# Mutating a minibinder against 6-pyruvoyl tetrahydropterin synthase

The starting design is a helical minibinder of 65 residues, and how it sits on its target cannot be predicted with confidence. That target is 6-pyruvoyl tetrahydropterin synthase from Thermoproteota. All structures and binding changes here come from a model's assessment of each variant's interface, so they are computed rather than measured.

Target sequence: MVFRVKACTMFSAAHRIEGHPRCGRVHGHNYRVCIVLREDRPMGIDLDELEKWLRENVYSKFDHRYLNSVLAEGGGELPVVTSEDLAVLVARGLEERFPGRVELVEVCETEDLCASYQP

Starting design: REFRDADDLRDYLVEEVRRRGITDANAAVKFMDEVLEENGIDNRELTSDEFLSIVAALADAAAQN

Structure prediction before any mutation:
Amino acid sequence: MVFRVKACTMFSAAHRIEGHPRCGRVHGHNYRVCIVLREDRPMGIDLDELEKWLRENVYSKFDHRYLNSVLAEGGGELPVVTSEDLAVLVARGLEERFPGRVELVEVCETEDLCASYQP
Amino acid sequence: REFRDADDLRDYLVEEVRRRGITDANAAVKFMDEVLEENGIDNRELTSDEFLSIVAALADAAAQN
């Protein structure tokens, strides 16, 4: 028997995605990030811990930030940040905390425009 | 420097972007971060709507320089 647990958080952030030479297309979005974990038994994953993880590792890090700078760990900035990039990044951190259990990460920049990653 | 509200902050930042001739939206957003830090203002003191509105205004001002 396999259970899936889902938790979501939202944050507001700006990013630059296009390489347009002179316009510097910075866009702001209300992002929603949802994570889905697999568990093999009831109570295998503490949902409060999952909510805490999202708050500490997604919301607190990205809310009200310019993602291209925040995600560039060397102090520079990335030229492009996509919803796909965020999904992969979140999945990597999630795998460190819940190894072998990550089924899906979905990142939506609007209610209708989403990217998802299955590790 | 002290700002009465988010509109006051936005107007100040837009005017400075124009005055300094900042044409890169990334630079304009970094400038906002510097101003907030210099004044001890946490980004989250702005509501989501206020933050996004300011970012849009700065990007627009930079594009028009």

Each variant makes one mutation in the running best binder and is compared with it. A mutation is carried forward only if it improves the ranking.

## N43R

Problem: Binder residue N43 lies in a loop and has no reliably modelled contacts. What does a long, positive arginine do here?

Solution: The variant ranks better and becomes the running best. R43 hydrogen bonds to the backbone of target H64 and rests against H64 and R65. Its reach probably gives the loop an anchor that outweighs the nearby positive charge of R65.

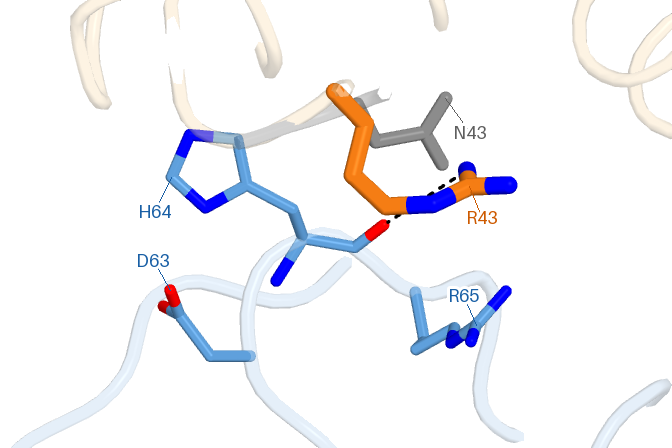
N43R, with the old side chain in gray, the new one in orange, and target residues D63, H64 and R65 in blue. Dashes in these pictures mark polar contacts in a single prediction; the text counts only contacts that most of the models share.

## R44Y

Problem: In the same binder loop, R44 lies against target Y59, hydrogen bonds to the S60 backbone and forms a salt bridge with D63. How does tyrosine compare?

Solution: Predicted affinity is lower, and the binder's placement becomes uncertain. A neutral ring cannot form the salt bridge, which is a likely cause.

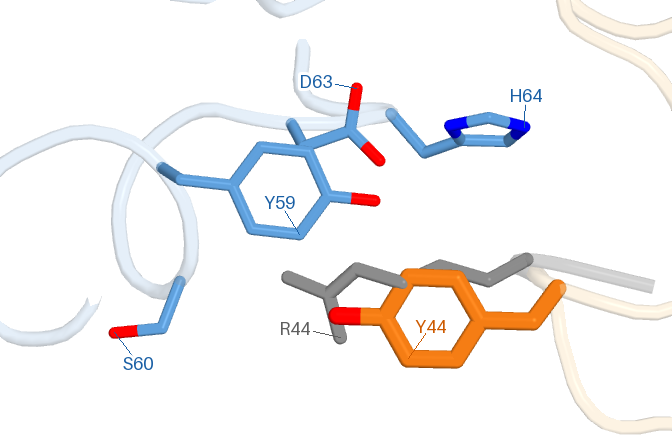
R44Y beside target Y59, S60, D63 and H64.

## R43H

Problem: The binder's R43 contacts target H64 and R65. What happens with histidine in its place?

Solution: This variant ranks worse and has no dependable binding geometry. Histidine should ease the repulsion from R65, but it may be too short to reach the H64 backbone.

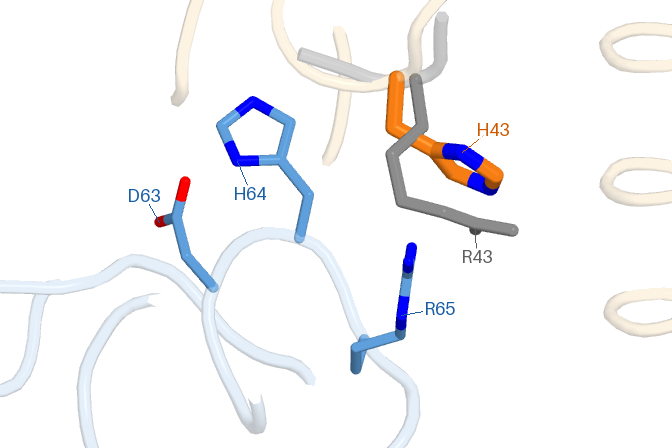
R43H near target D63, H64 and R65.

## F51D

Problem: F51, on the binder's third helix, nestles against target A13, H64 and R65. How does a negative aspartate fare next to that arginine?

Solution: Predicted affinity is far lower, and the model cannot settle on a placement. Any attraction to R65 apparently falls well short of replacing the ring's broad nonpolar surface.

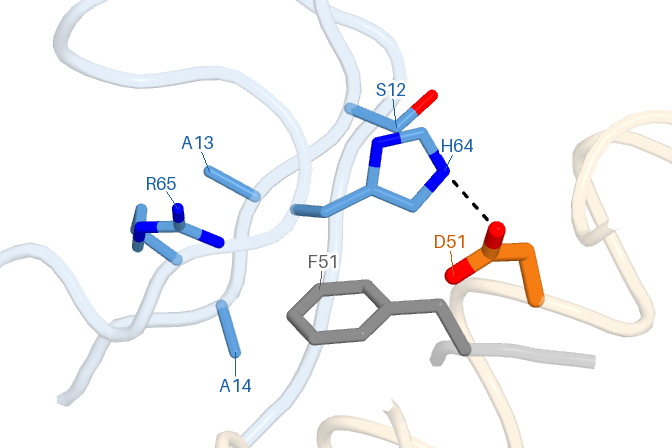
F51D with target A13, H64 and R65.

## V55Y

Problem: One turn along that helix, binder V55 touches target A14. What does a much larger tyrosine do?

Solution: The mutation is predicted to destabilize the complex. No trustworthy pose emerges, though a plausible explanation is that the space beside A14 fits a compact side chain better than a ring.

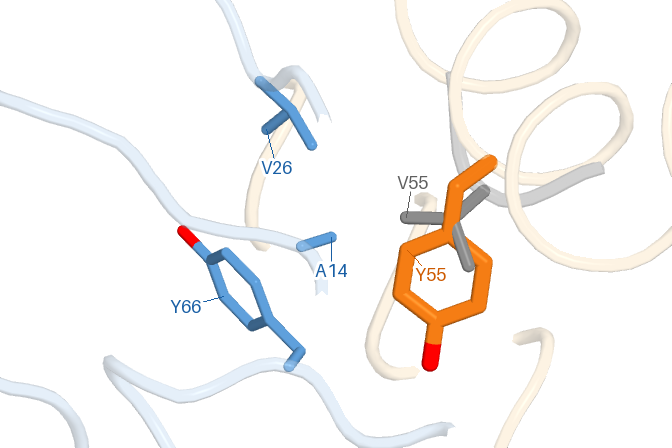
V55Y among target A14, V26 and Y66.

## R44D

Problem: Binder R44 engages target Y59, S60 and D63. What follows when aspartate reverses its charge?

Solution: The design ranks worse, with its docking unresolved. Aspartate could repel D63, and like tyrosine it removes the positive partner that this target residue seems to need.

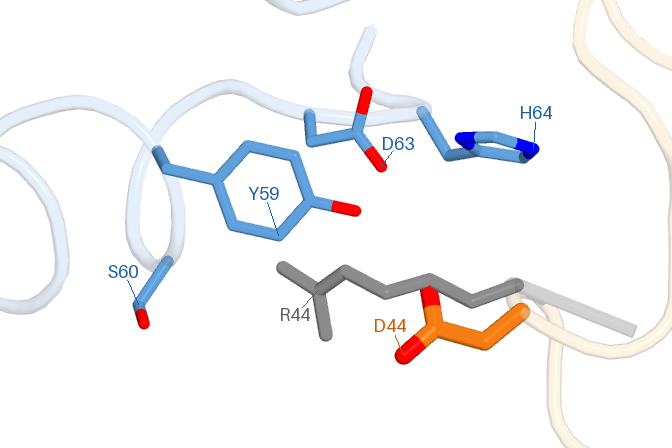
R44D alongside target Y59, S60, D63 and H64.

## F51Q

Problem: The binder's F51 ring meets target A13, H64 and R65. How does glutamine, polar but uncharged, compare?

Solution: It ranks far worse and leaves the interface undefined. Since a neutral residue is also costly, the aspartate result probably reflects loss of the ring more than the added charge.

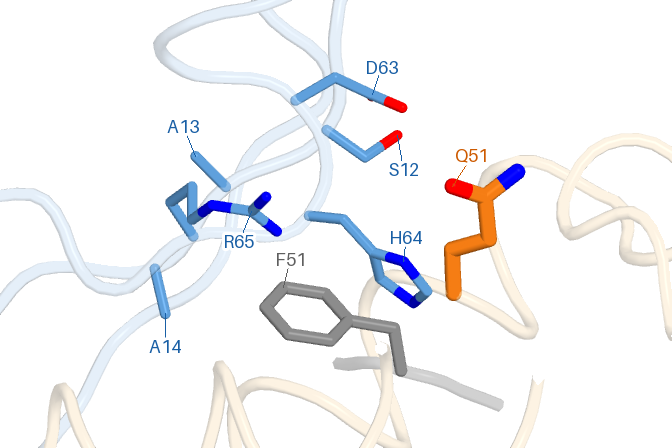
F51Q near target A13, D63, H64 and R65.

## R43K

Problem: Binder R43 donates a hydrogen bond to the backbone of target H64. What if lysine, also long and positive, takes over?

Solution: Predicted affinity is lower, and no clear pose is found. Charge alone appears insufficient. Arginine's flat guanidinium group offers more ways to hydrogen bond and stack than lysine's amine.

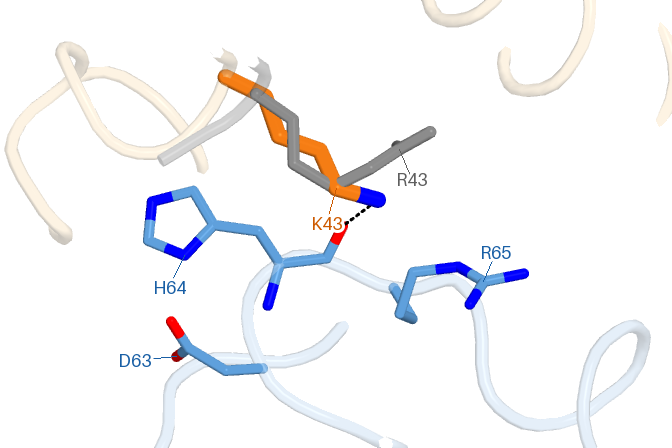
R43K with target D63, H64 and R65.

## F51Y

Problem: Tyrosine adds a hydroxyl to binder F51, which sits against target A13, H64 and R65. What difference does that make?

Solution: The variant ranks worse, though the loss is smaller than with aspartate or glutamine. Its contacts are uncertain. Keeping the ring may preserve some fit, while the hydroxyl may be crowded or lack a partner.

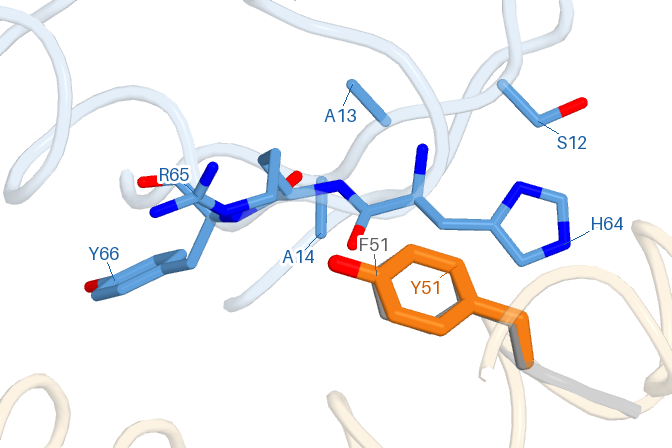
F51Y beside target A13, H64, R65 and Y66.

## F51L

Problem: Leucine is hydrophobic but has no ring. How does it fare in place of binder F51, against target A13, H64 and R65?

Solution: It is predicted to destabilize the complex greatly, and the binder has no well-defined position. This suggests that the site needs phenylalanine's size and flat face as well as its hydrophobicity.

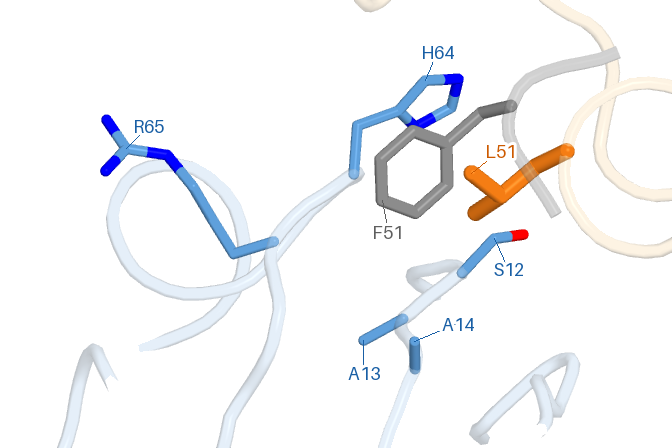
F51L and target residues A13, H64 and R65.

## R43F

Problem: Binder R43 lies along target H64 and R65. What does an aromatic phenylalanine do there?

Solution: It ranks worse, without a reliable pose. A ring could in principle stack on either neighbor, but this one cannot donate the hydrogen bond that arginine appears to rely on.

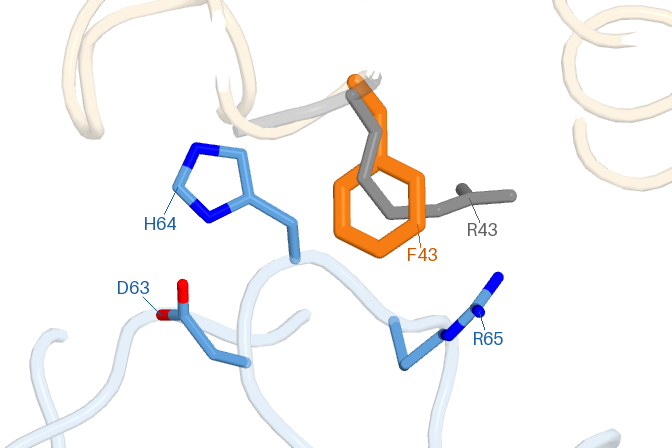
R43F next to target D63, H64 and R65.

## N26I

Problem: On the binder's second helix, N26 hydrogen bonds to target S69. It also touches E77 and bonds to it through its own backbone. How does nonpolar isoleucine compare?

Solution: Predicted affinity is lower, and the arrangement of the complex is unclear. Isoleucine's side chain cannot hydrogen bond to S69, and it probably suits this polar patch poorly.

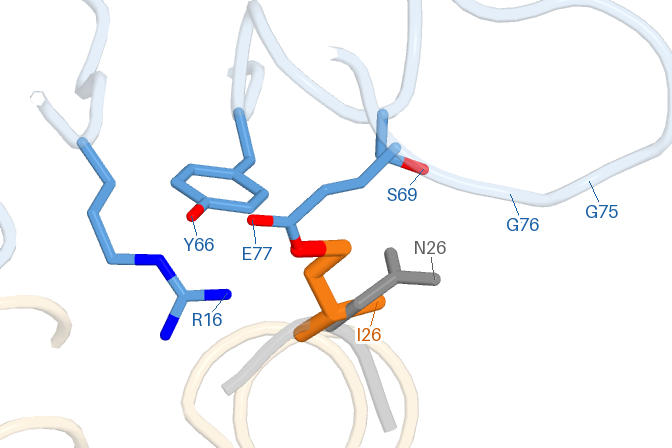
N26I with target Y66, S69, G75 and E77.

## F51E

Problem: Glutamate carries a negative charge farther out than aspartate. What happens when it replaces binder F51 beside target A13, H64 and R65?

Solution: The variant ranks far worse and cannot be docked with confidence. Every nonaromatic replacement tried here brings a large loss, pointing again to the ring.

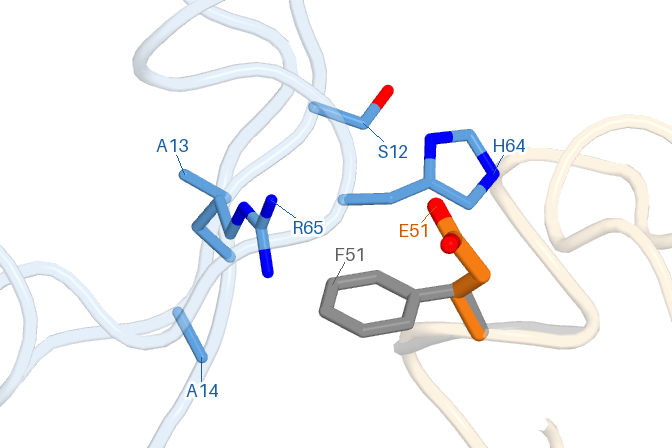
F51E, laid onto the earlier design's pose, near target A13, H64 and R65.

## L52F

Problem: L52, on the binder's third helix, touches target A13 and G28. What does a larger phenylalanine do?

Solution: Predicted affinity is far higher, and L52F joins N43R in the running best. F52 keeps both contacts and extends to target S12, H29 and N30. The ring likely covers this strand surface more fully, helped by the room that glycine leaves at G28.

Other contacts appear too and may contribute. Binder A25 meets target Y66, binder N26 hydrogen bonds to the target's G75 backbone, and binder R44 touches target H64.

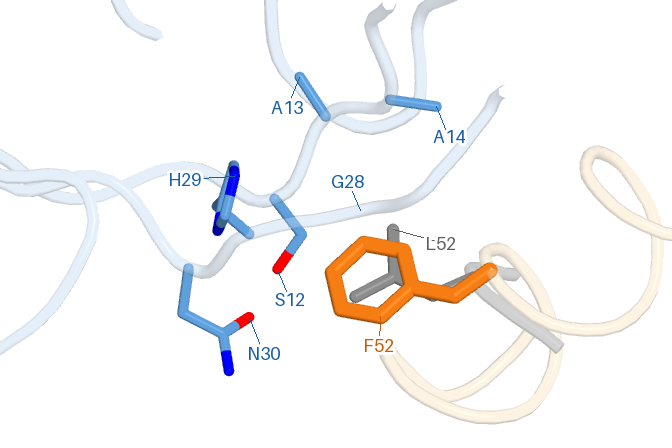
L52F with target S12, A13, G28, H29 and N30.

## T47S

Problem: Binder loop residue T47 only grazes target H64. Does trimming a methyl group to make serine matter?

Solution: The ranking is essentially unchanged, so T47 stays. Serine makes similarly slight contact with H64, suggesting that the methyl adds little.

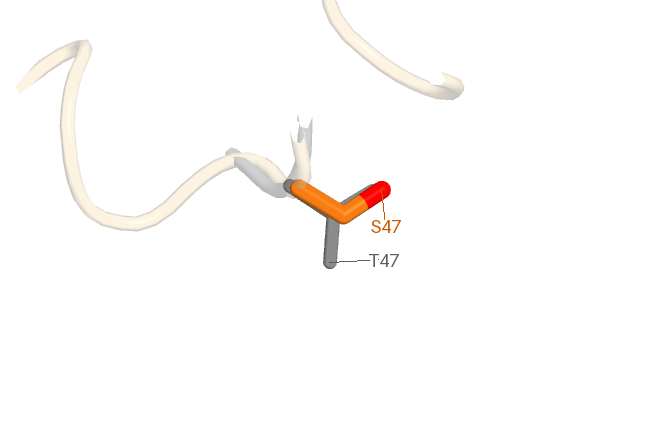
T47S, with no target residue close enough to be drawn.

## R44Y in the L52F background

Problem: Binder R44 now contacts target H64 as well as Y59, S60 and D63. How does tyrosine fare in this setting?

Solution: It ranks far worse than the running best. Y44 rests against D63 and H64, but the salt bridge, the S60 hydrogen bond and the Y59 contact are gone. Packing alone seems a poor substitute for these interactions.

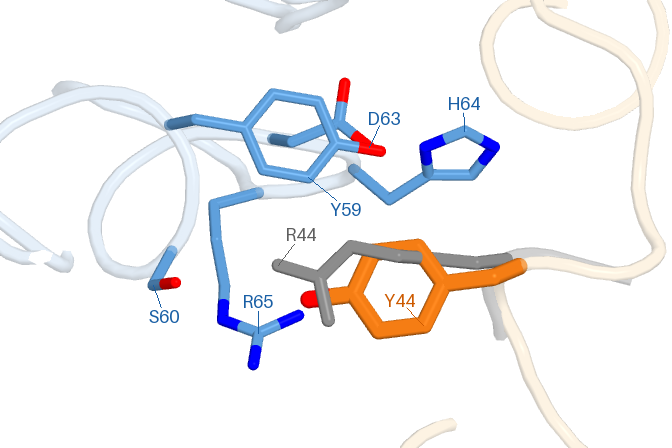
R44Y near target Y59, S60, D63, H64 and R65.

## A59F

Problem: The small A59, on the binder's third helix, sits against target V26. What happens with a bulky phenylalanine?

Solution: The mutation is predicted to destabilize the complex. F59 touches target R16, V26 and Y66, and binder V55 gains contact with V26. However, binder A25 loses target Y66, and binder N26 loses its hydrogen bonds to target G75 and E77. The ring may win its local contacts by displacing the second helix.

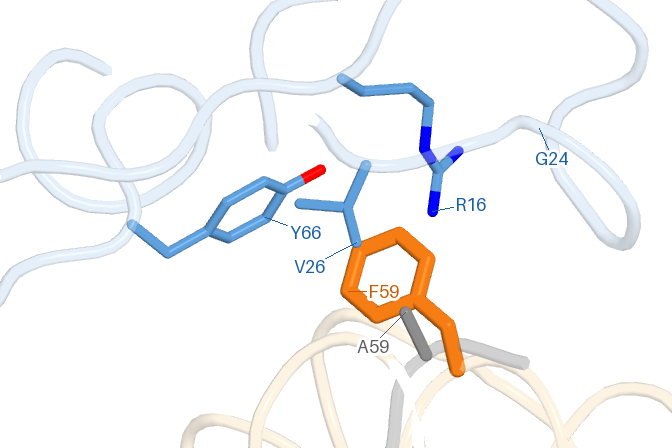
A59F among target R16, G24, V26 and Y66.

## D24T

Problem: Binder loop residue D24 lies close to target E77, and both are negative. What does a neutral threonine change?

Solution: The mutation is predicted to stabilize the complex and is kept. T24 only brushes E77, while binder R44 gains a hydrogen bond to the backbone of target D63. Relief of charge repulsion is the likeliest explanation.

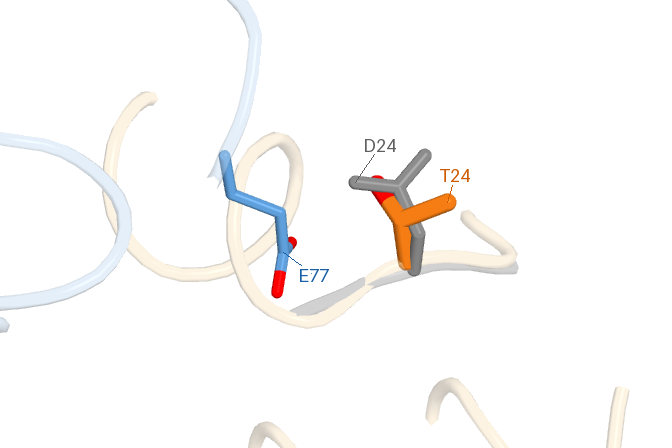
D24T beside target E77.

## The final design: D24T, N43R and L52F

The overall best carries these three mutations. It ranks far better than the start and has a confidently predicted interface.

Final sequence: REFRDADDLRDYLVEEVRRRGITTANAAVKFMDEVLEENGIDRRELTSDEFFSIVAALADAAAQN

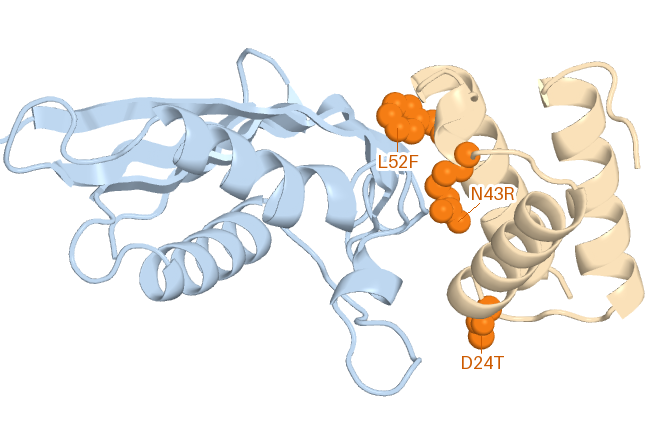
The whole final complex, with the target in pale blue, the binder in pale orange and the side chains that differ from the start as orange spheres.

## What this target wants from a binder

The predictions favor phenylalanine at binder positions 51 and 52, the first against target A13, H64 and R65 and the second across the strands around A13 and G28. They also favor two arginines in the binder's loop, with R43 reaching the target's H64 backbone and R44 pairing with D63. At binder position 26, polar asparagine suits the target's S69, G75 and E77, and at 24, neutral threonine is preferred to aspartate.

Several modelled contacts remain untested. Binder S48 hydrogen bonds to target S12 and N30, binder K30 to the target's G75 backbone, and the binder's L46 backbone to target H64. Binder A25 and V29 lie against target Y66, and binder D60 forms a salt bridge with target R25.

The predictions argue most strongly against losing the binder's ring at 51 or, with F52 present, its arginine at 44. They also disfavor even the close substitutions R43K and F51Y, as well as bulky rings at 55 and 59, where compact valine and alanine rank better.